User: Which surface of the target, a BolA family transcriptional regulator, does this minibinder cover?

Target: MTRQSTIEDKLKAALETNQLWVTNESHQHRAKADAETHFSAVIVSALFRGQPLVERHRAVYAALGEELKGAIHAWTMKTLTPEEWEASSPQGRQHNPPPCTGGAP

Starting binder: MKELMRKIEKMSFEELAKLLKKLLKHEEKLPKDMQFMAKHQIKTYEIYKGRSGESMRDNKENMRELAKEMVKEIMAQ

Modelled complex:
Amino acid sequence: MTRQSTIEDKLKAALETNQLWVTNESHQHRAKADAETHFSAVIVSALFRGQPLVERHRAVYAALGEELKGAIHAWTMKTLTPEEWEASSPQGRQHNPPPCTGGAP
Amino acid sequence: MKELMRKIEKMSFEELAKLLKKLLKHEEKLPKDMQFMAKHQIKTYEIYKGRSGESMRDNKENMRELAKEMVKEIMAQ
Repeated sequence: MTRQSTIEDKLKAALETNQLWVTNESHQHRAKADAETHFSAVIVSALFRGQPLVERHRAVYAALGEELKGAIHAWTMKTLTPEEWEASSPQGRQHNPPPCTGGAP
Repeated sequence: MKELMRKIEKMSFEELAKLLKKLLKHEEKLPKDMQFMAKHQIKTYEIYKGRSGESMRDNKENMRELAKEMVKEIMAQ
């Protein structure tokens, strides 16, 4: 069980993620090749609707709990609703994507 | 108070990190989860400050929004 998969499991369980990408960035920081201390994530969840960024971040920090207190040294994230994700990803839009109608809180 | 929020909106990555450290001096006025998030975001800034990339941009935006909320918490006391 890797720390990456533990992070993924905790986030999926707590946030019912629609999309989740966790990247181990540890090898870019002179850590051991298999070190698991530097991570970034893109987290897409419908539960973020109506929440400002700090509230979304509280939920992520709560879900990760002990992982952030000890093993994770660097953590950065992008927290998006499904609507924000579709608006930000060219691959997520079909041909001639429609104007964004649901981006305002 | 709106003028301070506008100022935070324009701060650099370094200015935001310094602001978070300053706001942490008022820790008795801050929820413990905000304290933890701020300390962790400062630590992440220190690791990435000599690098470029998307992780830096995301961390800067996260720090900006956290700084705004920390100011609101401190001023509400």

Expert: It covers a helical patch running from target Leu53 to Lys69, the neighbouring strand from Ala74 to Lys78, and nearby loops. The binder uses mainly its third and fourth helices. All structures and binding effects here are computed, not measured, and may be mistaken.

User: Could Glu61Gln, in helix 4, give the binder a tighter hold?

Expert: No, the predicted hold stays similar. Both side chains only graze target Leu53, so the negative charge seems to matter little. The starting design remains the running best.

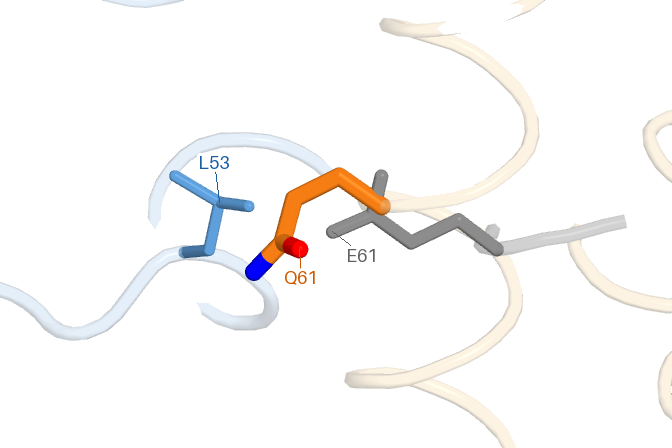
Glu61Gln beside target Leu53, with the old side chain gray, the new one orange and target residues blue. The close-ups each come from a single predicted structure, whose polar contacts are dashed; only those that persist from model to model count as bonds in the text.

User: Is Pro31Trp, in a binder loop, predicted to improve on the running best?

Expert: No, it is a step backward. Proline brushes target Arg58, while tryptophan finds no lasting contact. Binder Leu30 and Met34 gain packing, but binder Arg51 comes near the like-charged target Arg30. Losing proline's rigidity may unsettle the loop.

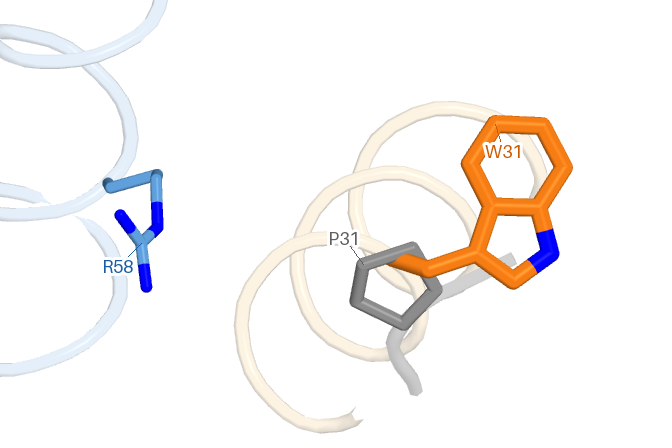
Pro31Trp with target Arg58.

User: Up, down or flat: how does Glu61Lys affect binding?

Expert: Flat, in the prediction. Lysine packs against target Leu53 more than glutamate does, yet neither this nor the reversed charge makes a clear difference.

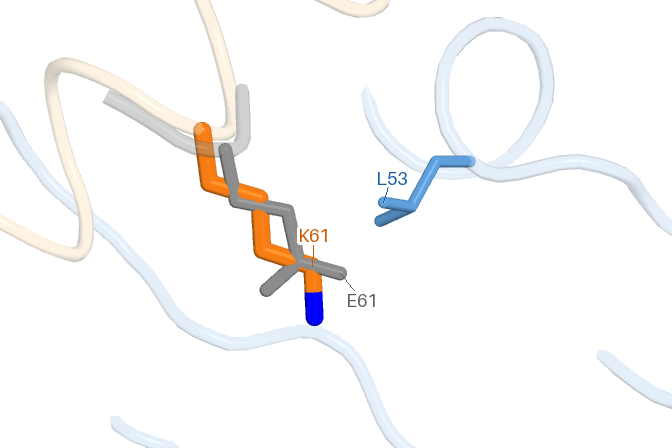
Glu61Lys with target Leu53.

User: Characterise the binding outcome of Tyr48Leu, in helix 3.

Expert: Improved predicted binding, making this the running best. Tyrosine hydrogen-bonds to target Glu25 and rests on His29, whereas leucine only skims Thr76. Binder Asn59 trades its backbone hydrogen bond to Thr76 for packing, and binder Arg51 loses its bond to target Gln28. The contacts don't explain the gain, though a smaller side chain may let the helices settle better.

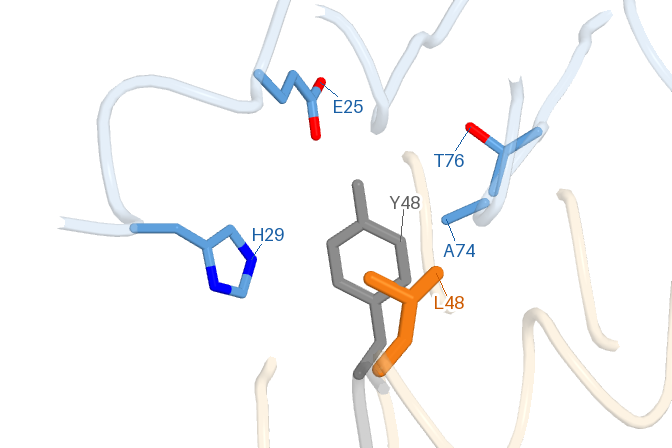
Tyr48Leu with target Glu25, His29, Ala74 and Thr76.

User: Suppose Pro31Asn is introduced. What happens to binding?

Expert: It is predicted to weaken. Asparagine grazes target Arg58 just as proline does. With two very different replacements faring worse, proline's likely role is to shape the binder's loop.

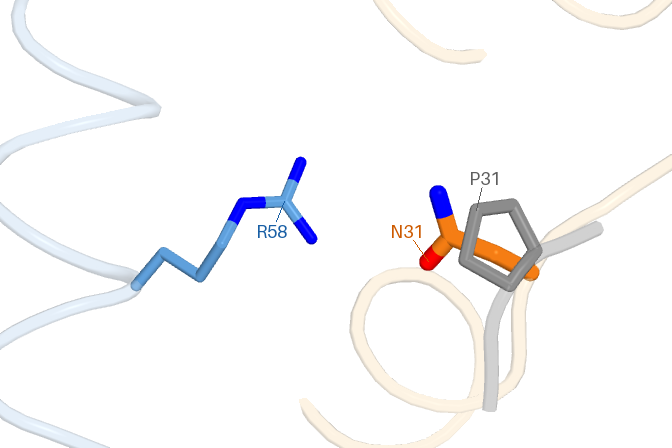
Pro31Asn with target Arg58.

User: True or false: compared with the running best, Phe36Glu/Glu69Tyr changes binding very little.

Expert: False; predicted binding deteriorates. In helix 3, Phe36 lies against target Tyr61, Leu68 and Lys69, and glutamate keeps none of that. In helix 4, Tyr69 still packs on target Val54 and adds a hydrogen bond to Glu55. Stripping an aromatic ring from a largely nonpolar patch is the likelier cause, though the mutations aren't separated.

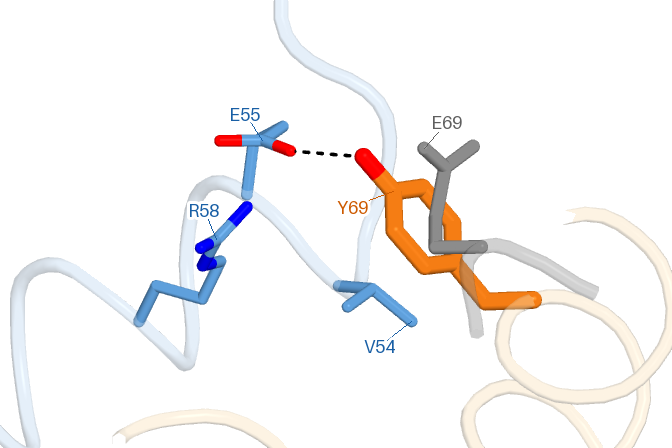
Glu69Tyr with target Val54, Glu55 and Arg58.

User: Could His40Thr/Ile47Ala, both in helix 3, tighten the hold?

Expert: No, the modelled hold is much the same. His40 packs on target Tyr61, Leu68, Ile72 and Ala74 and hydrogen-bonds to the backbone of Leu68 and Ile72; threonine keeps only Tyr61. Alanine at 47 retains target His73 but gives up His38 and Ala74. Binder Lys43 gains a bond to the Ile72 backbone, which may partly compensate. The running best is unchanged.

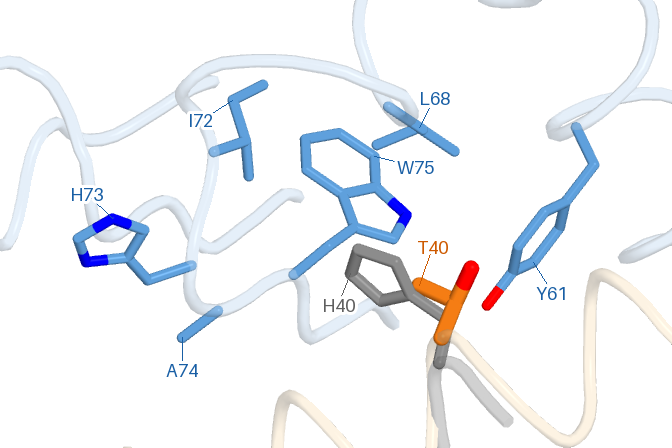
His40Thr with target Tyr61, Leu68, Ile72, His73, Ala74 and Trp75.

User: Is Asn62Tyr, in helix 4, expected to beat the running best?

Expert: No, it is a step backward. Asparagine hydrogen-bonds to target His57 and to the backbone of Met77. Tyrosine still packs on His57 but makes neither bond, suggesting that this spot suits a compact amide better than a bulky ring.

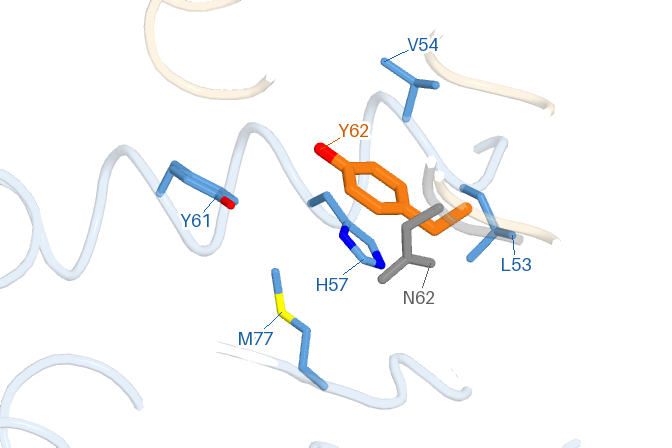
Asn62Tyr with target Leu53, Val54, His57, Tyr61 and Met77.

User: Up, down or flat for Lys43Phe, in helix 3?

Expert: Down, by prediction. Both residues lie against target His73, so the contacts offer no clear reason. Lysine's charge or flexibility may suit this loop of the target.

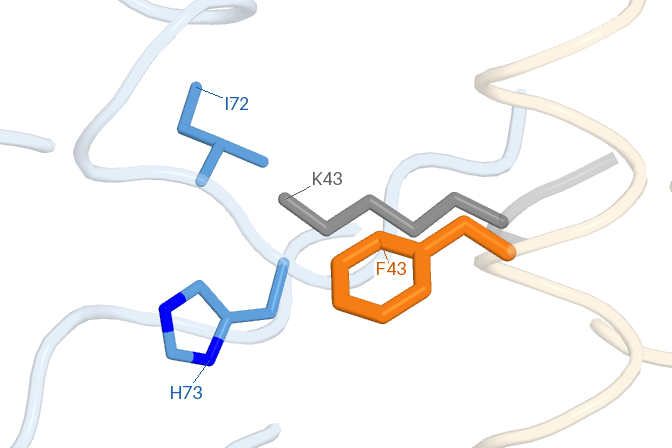
Lys43Phe with target Ile72 and His73.

User: Characterise the outcome of Asn62Val.

Expert: Severely impaired binding is predicted. Valine packs on target Leu53, Val54 and His57 but, like tyrosine, forfeits both hydrogen bonds. Binder His40 also loses target Ile72, and Thr44 loses Ala74. Extra nonpolar contact apparently cannot replace the amide, which may help position the whole binder.

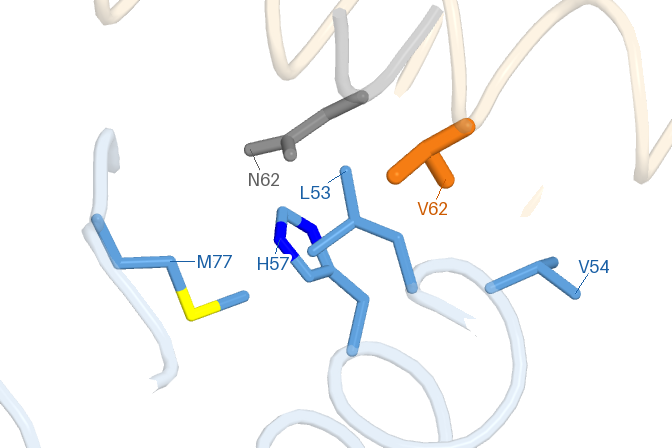
Asn62Val with target Leu53, Val54, His57 and Met77.

User: Suppose the binder carries Lys43Ser. What then?

Expert: Its predicted binding weakens. Serine swaps packing on target His73 for a hydrogen bond to that residue's backbone. Phenylalanine and serine both lack lysine's long, positively charged chain, so that may be what this position needs.

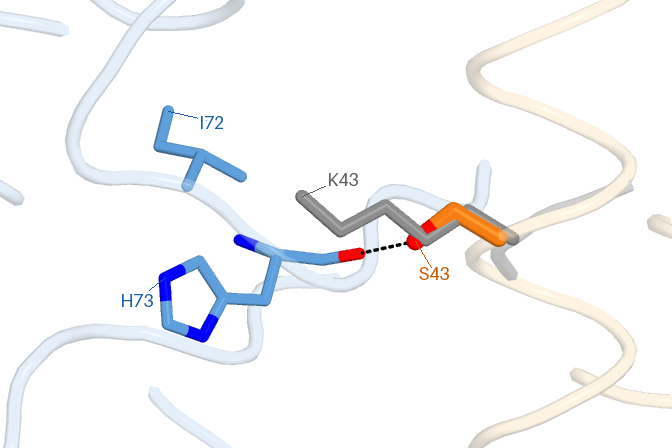
Lys43Ser with target Ile72 and His73.

User: True or false: Gln41Glu/Glu65Asp makes very little difference.

Expert: False; computed binding deteriorates. In helix 3, position 41 goes from grazing target Tyr61 to hydrogen-bonding with it. In helix 4, Asp65 keeps target Leu53 and adds a bond to the Val54 backbone, while binder Asn62 loses its bond to His57. Placing charges close to nonpolar surface may cost more than the new bonds return, but neither mutation can be singled out.

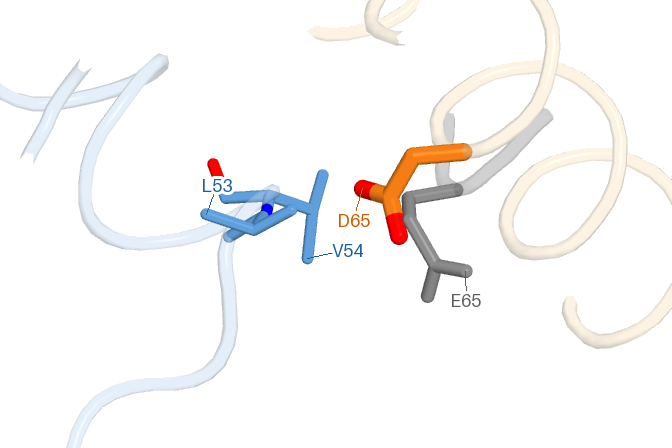
Glu65Asp with target Leu53 and Val54.

User: Could Asn59Leu/Glu65Val, both in helix 4, give a tighter hold?

Expert: Yes, a tighter hold is predicted, and this candidate becomes the running best. Leucine packs on target Thr76, as asparagine does. Valine reaches target Val54 and His57 as well as glutamate's Leu53. Binder Asn62 loses contact with His57 but keeps its bond to the Met77 backbone. Better nonpolar coverage is a plausible reason, with the credit belonging to the pair.

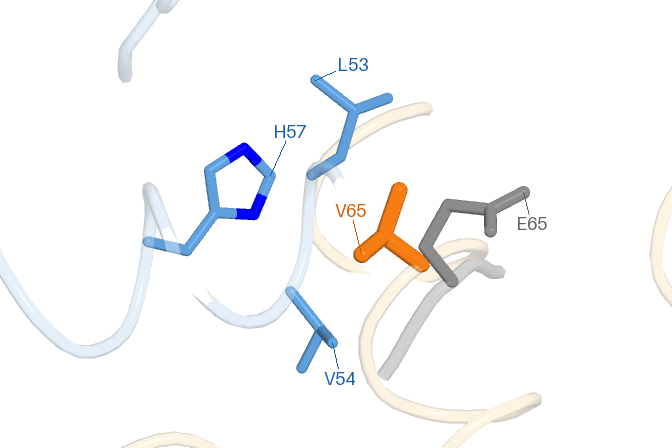
Glu65Val with target Leu53, Val54 and His57.

User: Is Glu69Ala predicted to be an improvement?

Expert: No, it is roughly equal and is not carried forward. Alanine still touches target Val54, so glutamate's length and charge appear dispensable.

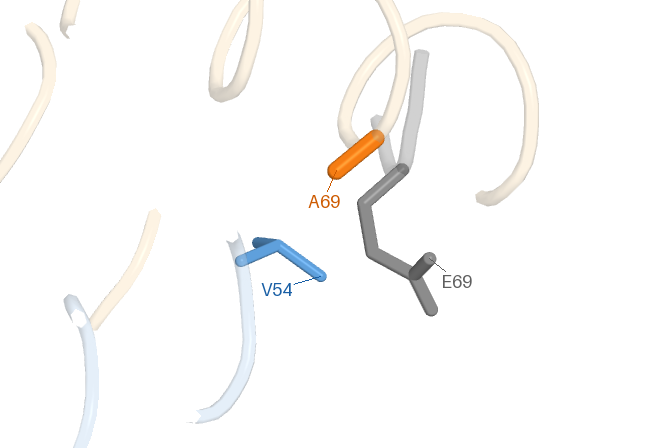
Glu69Ala with target Val54.

User: Up, down or flat for Leu48Lys/Val65Glu?

Expert: Flat, as modelled, so the running best stands. Lysine replaces a faint touch on target Thr76 with a salt bridge to Glu25. Glutamate at 65 keeps Leu53 but drops Val54 and His57, and binder Asn62 packs on His57 again. A gain may offset a loss, or both mutations may matter little.

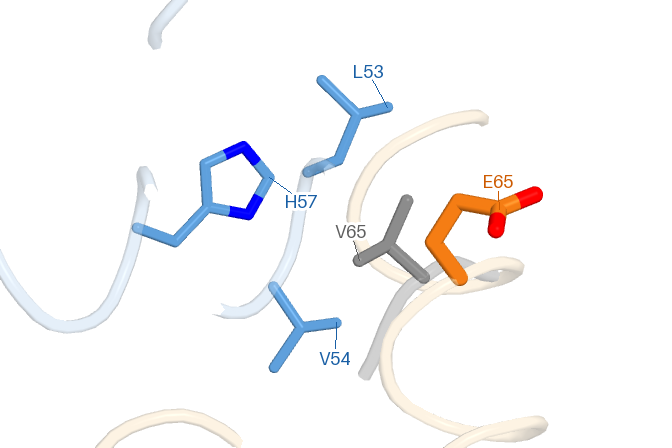
Val65Glu with target Leu53, Val54 and His57.

User: Characterise the outcome of Thr44Glu/Val65Asn.

Expert: Predicted binding is greatly impaired. In helix 3, Glu44 keeps threonine's packing on target Ala74 and its bond to the Trp75 backbone, and adds packing on Trp75. Asn65 touches only Leu53, and binder His40 loses target Ile72 and His73. A longer, charged side chain against the strand may push helix 3 out of place, though Asn65 could share the blame.

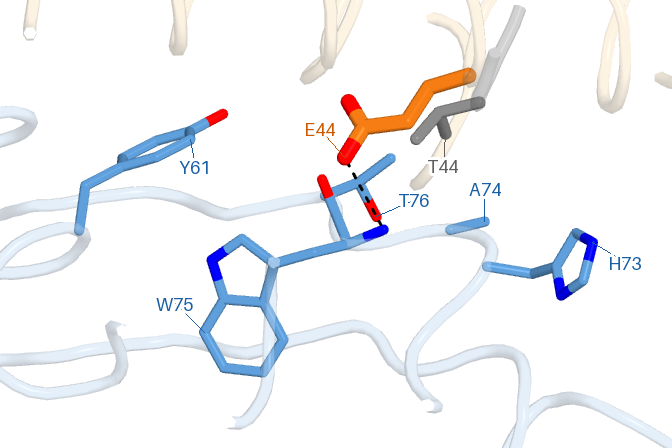
Thr44Glu with target Tyr61, His73, Ala74, Trp75 and Thr76.

User: Which design comes out best overall?

Expert: The one carrying Tyr48Leu/Asn59Leu/Glu65Val. It is predicted to bind far better than the start, and its interface is modelled with confidence.

Final binder: MKELMRKIEKMSFEELAKLLKKLLKHEEKLPKDMQFMAKHQIKTYEILKGRSGESMRDLKENMRVLAKEMVKEIMAQ

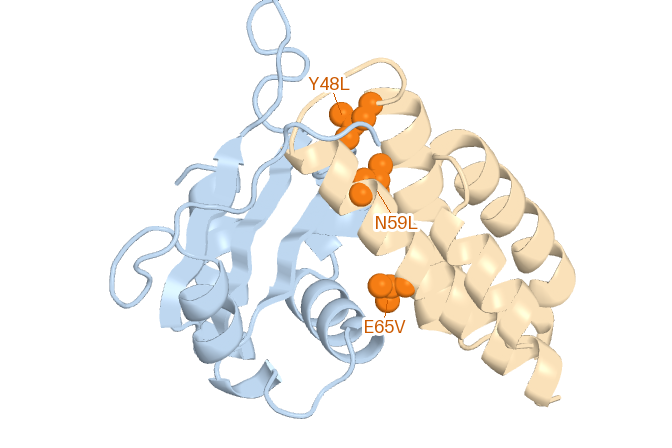
The final complex, with the target pale blue, the binder pale orange and the side chains that differ from the start as orange spheres.

User: What does this target want from a binder?

Expert: The predictions favor nonpolar cover for the target's helical patch, with compact polar side chains bonding to its strand backbone. Binder Phe36 and Met37 cover the area around target Tyr61, while Asp33 and Asp58 form salt bridges with target Arg58 and Lys78, though Met37 and these aspartates are never varied. The best-supported polar anchor is binder Asn62, bonded to the Met77 backbone, and Thr44 plays a similar part at Trp75.

They also favor keeping the binder's Pro31 and Lys43, leucine over tyrosine at 48, and Leu59 together with Val65, facing target Thr76 and the Leu53/Val54 patch. Binder positions 61 and 69 look tolerant, and His40 and Ile47 can shrink together with little predicted effect.

They disfavor bulky or nonpolar replacements for Asn62 and, on the evidence of paired mutations only, glutamate at 36, 41 or 44 and aspartate or asparagine at 65. An added hydrogen bond or contact is not in itself a sign of better predicted binding.